Designing a nanobody against a bacterial thiamine-binding domain protein

How does a binder grip a surface made mostly of charged and polar side chains? Water already suits such groups, so burying them calls for replacement partners, and nonpolar footholds are scarce. That is the problem posed by a largely helical site on our target, a bacterial thiamine-binding protein domain-containing protein.

Target sequence: MNVMVDLCIVPLGEGTSLSKYIAECTRILRGNGLKTTLHGFGTIIEGDWDEVFDSIKQCHLALHNELGVERITTTIKLGTRTDKAQSAEDKVNAVERLLSKP

Starting nanobody: QVQLQESGGGLVQSGGSLRLSCAASRNASSLDFMGWYRQAPGNQRELVASINNKGKAYYVDSVKGRFTISRDIAENTVYLQMNSLNPEDTAVYYCKGGRFTSTKIYTYWGKGTQVTVSS

Folding the sequences together gives this model.
């Protein structure tokens, strides 16, 4: 089953510069073959349900056990659908098409 | 810039032991963490064991008590002692190392070494 996840991983107690942790997580997600799109408040991930959640777990394990992060808070907004295949780009394109008026 | 070279893989009987080694290139900067991952066919690569920049070791539950990670900081080398091996430990084992600054993380992977455990 395909899932679309908006992922926000926040290492706690690591100061205000979190970009290096996001970059490491992005490398892990993309290295597992997942479609990822960075945006201002998180990362859109698209793929098989089990592969997506296993990869999010891998991010936590790497942050904790390699990079020494002690606490992480992660927010996930997820969606699934069974009536048609649709990507995050398809959703954006559908809205943009409605906004385009002569 | 940093090259990692694994050694010590091979074929072993169930219940046996192997010791994996991974050395960073001699002129490389000291690494902040080193560890071992493994990948069986059809699976994602999984973290097996690591030593972080504070010397703390981590083990995935399936290997805890059987595997021991250790590090020679002077030689920039990490070892994985694997005892009580079973066929489910069969995989390609990859060395991972990393170095980080306040703003960036540099990660390096070895080419992998095959471990095969026969029943």
């Amino acid at each position: 089953m395909n899932v679309m996840v908006d992922l926000c991983i926040v290492p706690l107690g690591e100061g205000t510069s979190l970009s290096k942790y996001i970059a490491e997580c992005t490398r892990i997600l993309r290295g597992n073959g997942l479609k990822t799109t960075l945006h201002g408040f998180g990362t859109i991930i698209e793929g098989d349900w089990d592969e997506v959640f296993d990869s999010i777990k891998q991010c936590h394990l790497a942050l904790h056990n390699e990079l020494g992060v002690e606490r992480i808070t992660t927010t996930i907004k997820l969606g699934t659908r069974t009536d048609k295949a649709q990507s995050a780009e398809d959703k954006v394109n559908a809205v943009e098409r409605l906004l385009s008026k002569p | 810039q940093v090259q990692l070279q694994e050694s010590g893989g091979g074929l072993v009987q169930s219940g046996g032991s192997l010791r994996l080694s991974c050395a960073a290139s001699r002129n490389a900067s000291s690494l902040d963490f080193m560890g071992w991952y493994r990948q069986a066919p059809g699976n994602q690569r999984e973290l097996v064991a690591s030593i972080n920049n504070k010397g703390k070791a981590y083990y995935v539950d399936s290997v805890k008590g059987r595997f021991t990670i250790s590090r020679d900081i002077a030689e920039n080398t990490v070892y994985l002692q694997m005892n009580s091996l079973n066929p489910e430990d069969t995989a390609v084992y990859y060395c991972k190392g990393g170095r980080f600054t306040s703003t960036k993380i540099y990660t390096y992977w070895g080419k992998g070494t095959q471990v095969t455990v026969s029943s």

All structures and binding effects here are computed, not measured. Numbering runs sequentially along each chain rather than by an antibody scheme. Mutations always belong to the binder, and target residues are marked as such. Each candidate is built from the best design so far, the incumbent, and compared with it.

Q: F33 in CDR1 rests against target E66 and L67, and I105 in CDR3 against target K20, E24 and L67. What does F33Y/I105F do?

A: It is expected to hurt. The model cannot place this candidate reliably, so any reason is conjecture: the added hydroxyl or the larger ring may crowd target L67.

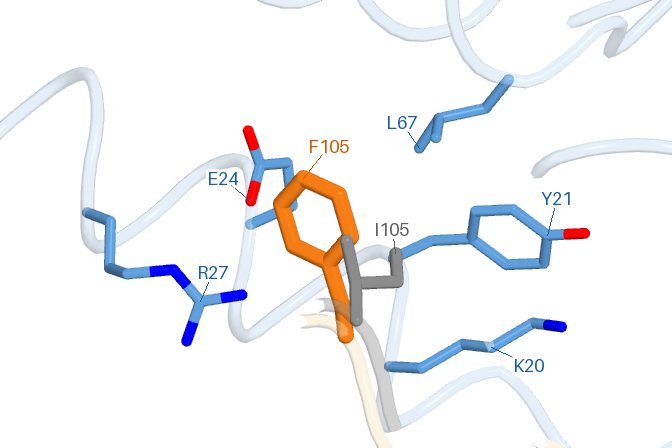
I105F overlaid on the earlier pose near target K20, E24 and L67, with the old side chain gray, the new one orange and target residues blue. Throughout, dashed lines are the polar contacts of just the one model drawn; the discussion ignores those that don't recur across predictions.

Q: Y58 in CDR2 lies against target N65, and F100 in CDR3 against target L67. How does Y58R/F100G fare?

A: It underperforms in silico, with no dependable pose. Trading two rings for a flexible cation and a glycine may give up useful nonpolar surface.

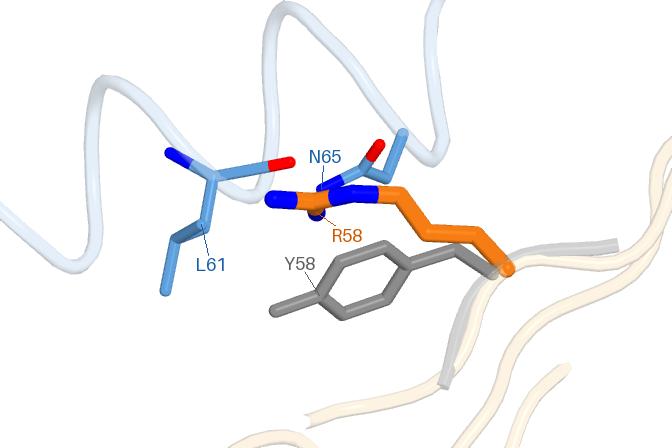
Y58R overlaid on the earlier pose, with target L61 and N65.

Q: Consider Y58H/T101S, where Y58 touches target N65 and the backbone of T101 in CDR3 hydrogen-bonds to target K20. Stronger or weaker?

A: We expect a weaker binder, and its placement is uncertain. Serine retains the backbone groups, so any cost there might come from a looser loop, but histidine could equally be responsible.

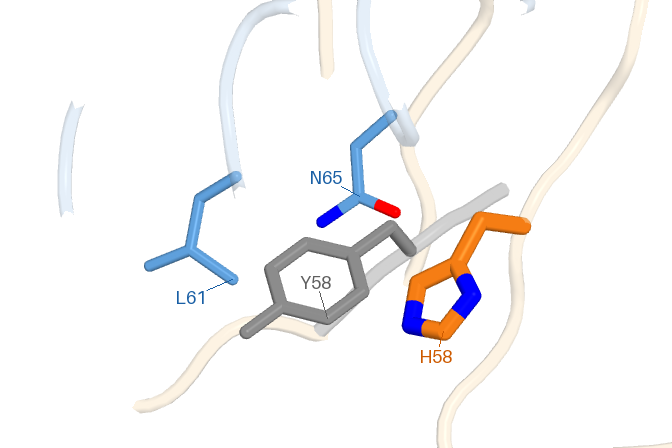
Y58H beside target L61 and N65.

Q: F33 covers target E66 and L67, while K104 in CDR3 only grazes target K20. What follows from F33M/K104R?

A: The predicted effect is negative, and no trustworthy pose emerges. Arginine preserves the charge, which casts some suspicion on replacing a rigid ring with flexible methionine.

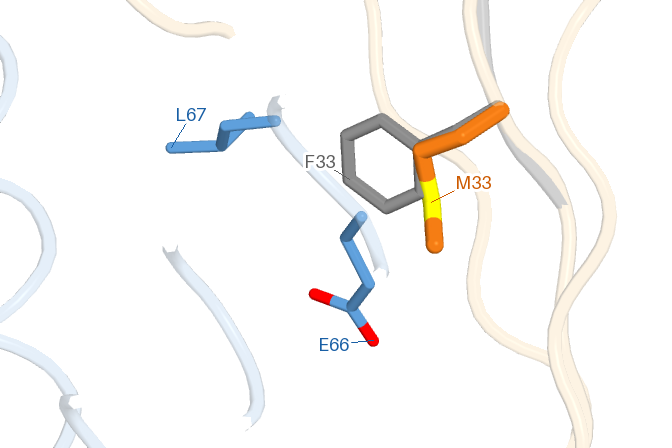
F33M overlaid on the earlier pose, with target E66 and L67.

Q: Within CDR2, N52 meets target E66 and Y58 meets target N65. What happens when N52W/Y58S enlarges one and shrinks the other?

A: The pair is computed to be unfavorable, and the binding geometry is unresolved. Tryptophan may be too bulky beside target E66, though this candidate alone cannot separate the mutations.

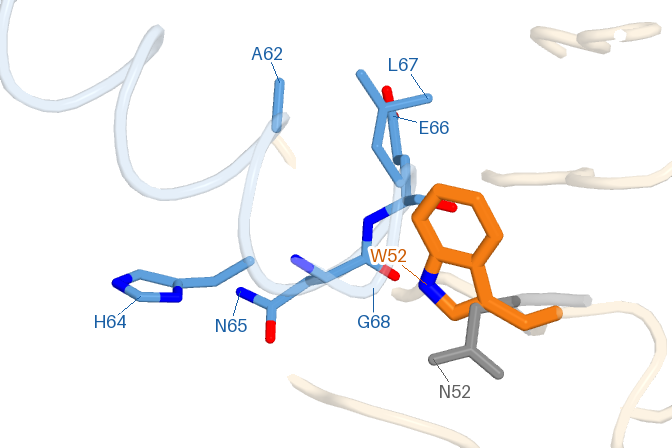
N52W overlaid on the earlier pose, with target A62 and H64 through G68.

Q: F100 leans on target L67, and S102 in CDR3 brushes target S17 and K20. Does F100T/S102A help or hurt?

A: It is expected to hurt. Without a credible pose, we can only suggest that short, polar threonine is a poor partner for target L67.

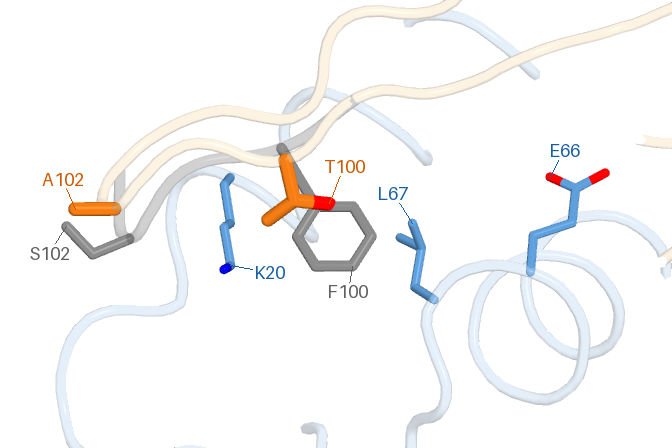
F100T/S102A overlaid on the earlier pose, with target K20, E66 and L67.

Q: Neither A57 in CDR2 nor G98 in CDR3 touches the target consistently. Does A57T/G98A matter?

A: This candidate underperforms in silico and has no settled placement. Contacts do not explain the result, although either mutation could alter a loop's shape. The starting design is still the incumbent.

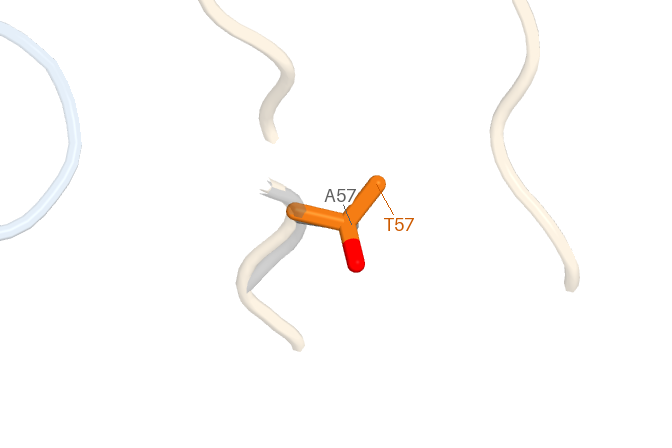
A57T overlaid on the earlier pose, with no target residue near enough to draw.

Q: With Y58 against target N65 and S102 skimming target S17 and K20, what should we expect of Y58S/S102T?

A: The predicted effect is about neutral, so the incumbent stays. S58 still touches target N65, framework L47 now joins it there, and T102 grazes target K20. Tyrosine seems dispensable, which points toward N52W as the earlier liability.

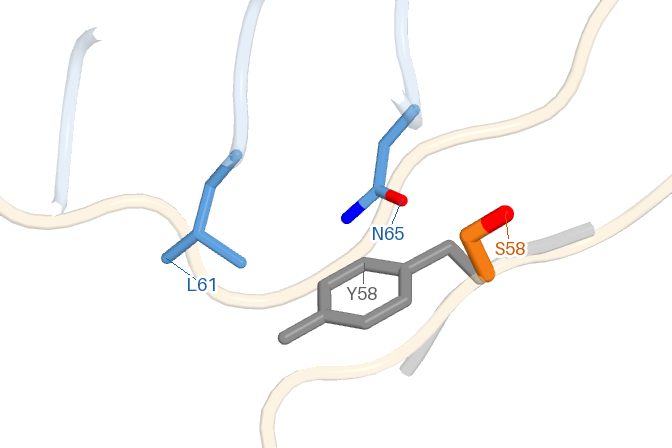
Y58S beside target L61 and N65.

Q: S102 lightly touches target S17 and K20, and its CDR3 neighbor T103 brushes that same lysine. What comes of S102D/T103D?

A: It outperforms in silico and becomes the incumbent. The D102 backbone hydrogen-bonds to target K20, while D103 remains peripheral. Negative charge near a lysine plausibly helps, although no salt bridge appears.

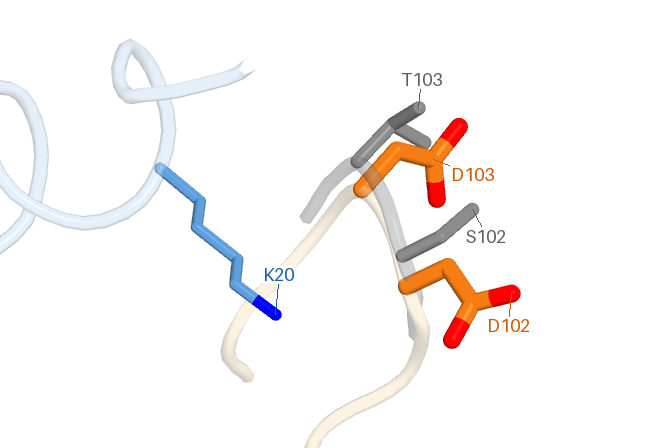
S102D/T103D beside target K20.

Q: In this incumbent, Y58 lies against target N65, and F100 only skims target E66 and L67. How about Y58F/F100L?

A: We expect a much stronger binder, and both mutations carry forward. F58 reaches target L61 as well as N65, and L100 settles against target K20. Binder F33 also gains contact with target L67, and binder I105 with target Y21. A ring without its hydroxyl may suit target L61, while leucine may let CDR3 seat better; the credit cannot be divided.

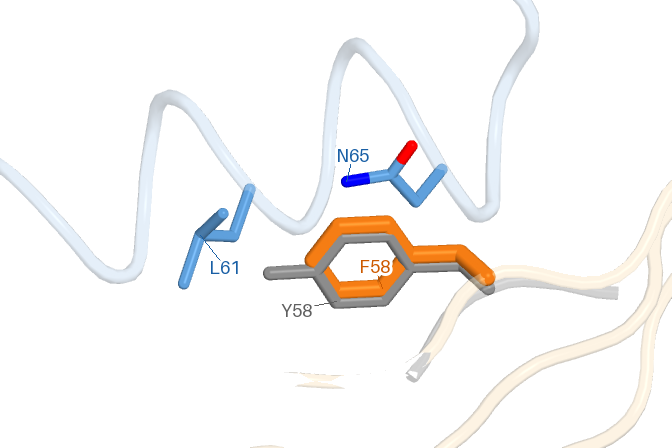
Y58F beside target L61 and N65.

Q: D103 grazes target S17 and K20. I105 contacts target K20, Y21 and L67, and its backbone hydrogen-bonds to target R27. What does D103E/I105L change?

A: It is computed to be strongly unfavorable. E103 stays marginal, while L105 touches target E24 and L67 but loses target K20, Y21 and R27. Isoleucine's branching near the backbone may be important to the fit.

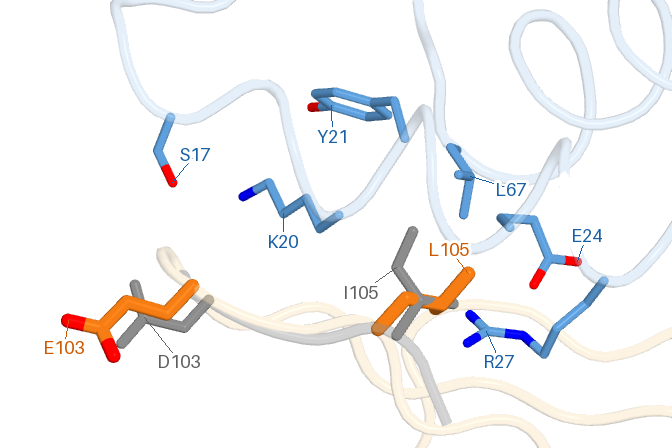
D103E/I105L with target S17, K20, Y21, E24, R27 and L67.

Q: S50 in CDR2 hydrogen-bonds to the backbone of target N65, and L100 rests on target K20. Where does S50G/L100F leave us?

A: It is expected to hurt badly. Glycine has no hydroxyl, and the bond disappears. F100 lies against target E66 and L67, binder F33 loses target L67, and binder I105 loses target Y21 and R27. The ring may be displacing its neighbors.

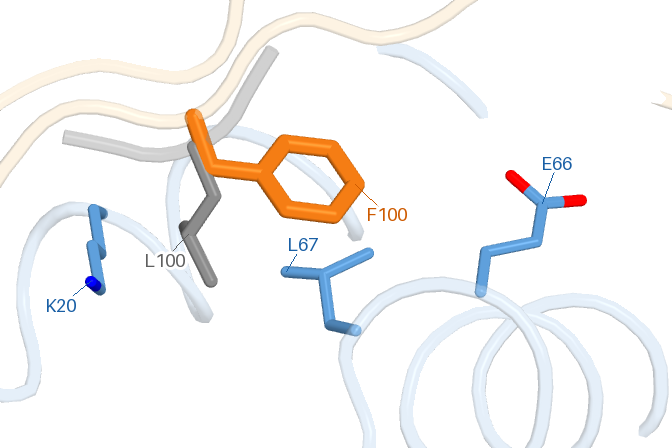
L100F beside target K20, E66 and L67.

Q: L100 contacts target K20, and D103 skirts target S17 and K20. What about two aromatics, L100F/D103F?

A: The predicted effect is strongly negative. F100 sits on target L67, F103 hardly reaches target K20, and binder I105 again loses target Y21 and R27. The repetition suggests that phenylalanine fits poorly at 100, though removing the acid may contribute.

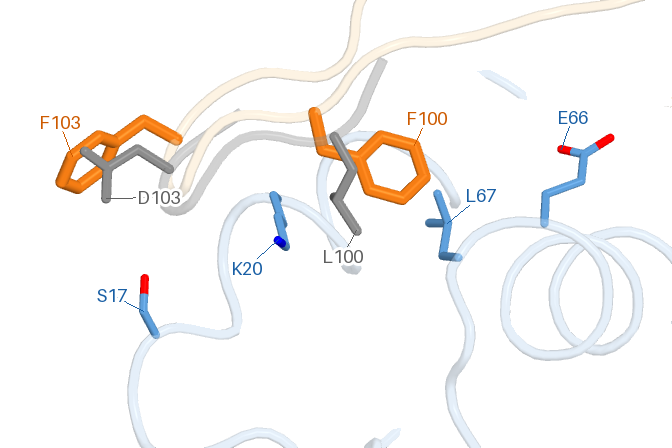
L100F/D103F with target S17, K20, E66 and L67.

Q: F58 spans target L61 and N65, while D103 lightly meets target S17 and K20. How does F58N/D103T compare?

A: It underperforms by a wide margin in silico. N58 keeps target N65 but loses target L61, and T103 just brushes target K20. Binder D102 loses its bond to that lysine, and binder I105 loses target Y21 and R27. Both lost nonpolar contact and lost charge are plausible causes.

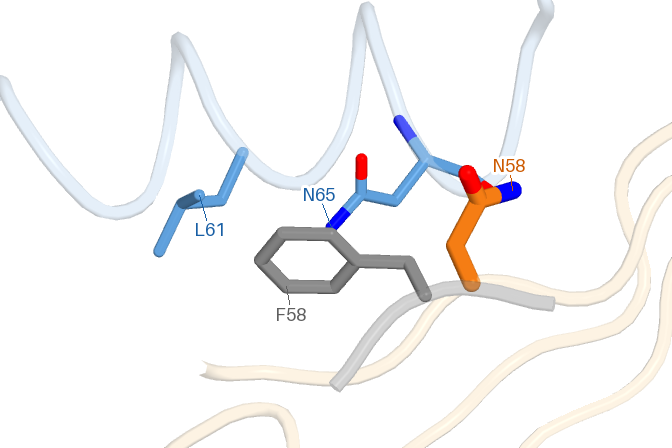
F58N beside target L61 and N65.

Q: F58 covers target L61 and N65, and the D102 backbone hydrogen-bonds to target K20. What results from F58W/D102G?

A: This pair is computed to be favorable, giving a new incumbent. W58 keeps both partners, perhaps covering them more fully with its broader ring. G102 merely brushes target S17 and K20, so the aspartate and its backbone bond appear nonessential.

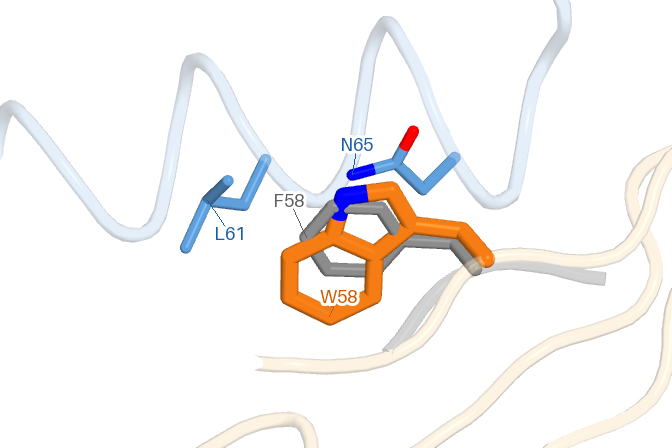
F58W beside target L61 and N65.

Q: S50 bonds to the backbone of target N65, and T107 in CDR3 grazes target E24. What is the effect of S50T/T107R?

A: We expect a far weaker binder, with no reliable pose to inspect. Threonine's extra methyl may disturb the hydrogen bond, or arginine may compete with binder K96, which pairs with target E24 and E66.

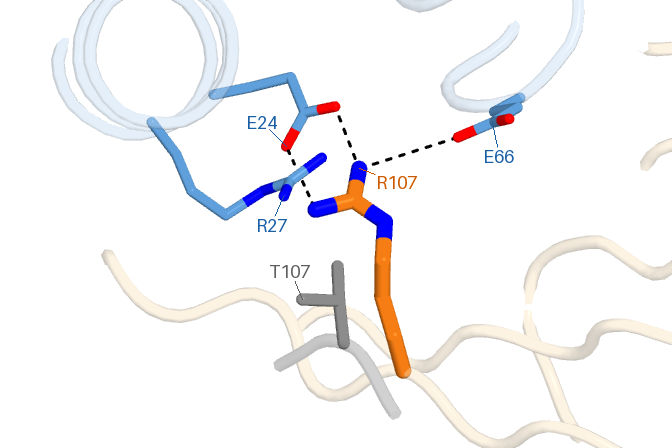
T107R with target E24, R27 and E66.

The best design overall carries Y58W/F100L/S102G/T103D relative to the start. It is predicted to bind much more strongly, and its modelled interface is moderately confident.

Final nanobody: QVQLQESGGGLVQSGGSLRLSCAASRNASSLDFMGWYRQAPGNQRELVASINNKGKAWYVDSVKGRFTISRDIAENTVYLQMNSLNPEDTAVYYCKGGRLTGDKIYTYWGKGTQVTVSS

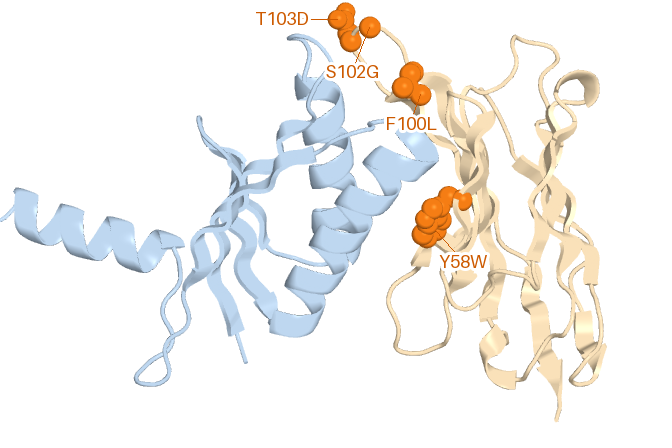
The final complex, with the target pale blue, the binder pale orange and side chains that differ from the start as orange spheres.

What, then, does this target want? The predictions favor polar partners arranged around nonpolar contacts with its L61 and L67. Target E66 takes a salt bridge from binder K96, which also pairs with target E24, and a hydrogen bond from binder Y37. Binder S50, N53 and K54 bond to the target backbone from N65 to G68, framework Q44 and R45 bond to target Q58, and the backbone of binder T101 holds target K20.

For the nonpolar contacts, the predictions favor tryptophan or phenylalanine at binder position 58, alongside binder L47 on target L61. They favor phenylalanine at 33, leucine at 100 and isoleucine at 105, all touching target L67 in the final model. Near target K20, they accept glycine at binder position 102 and lean toward aspartate at 103.

The predictions argue against replacing binder S50 or I105, adding bulk at 52, restoring phenylalanine at 100, or trading the nonpolar ring at 58 for asparagine. Because every candidate changes two positions at once, each single-residue preference remains an inference.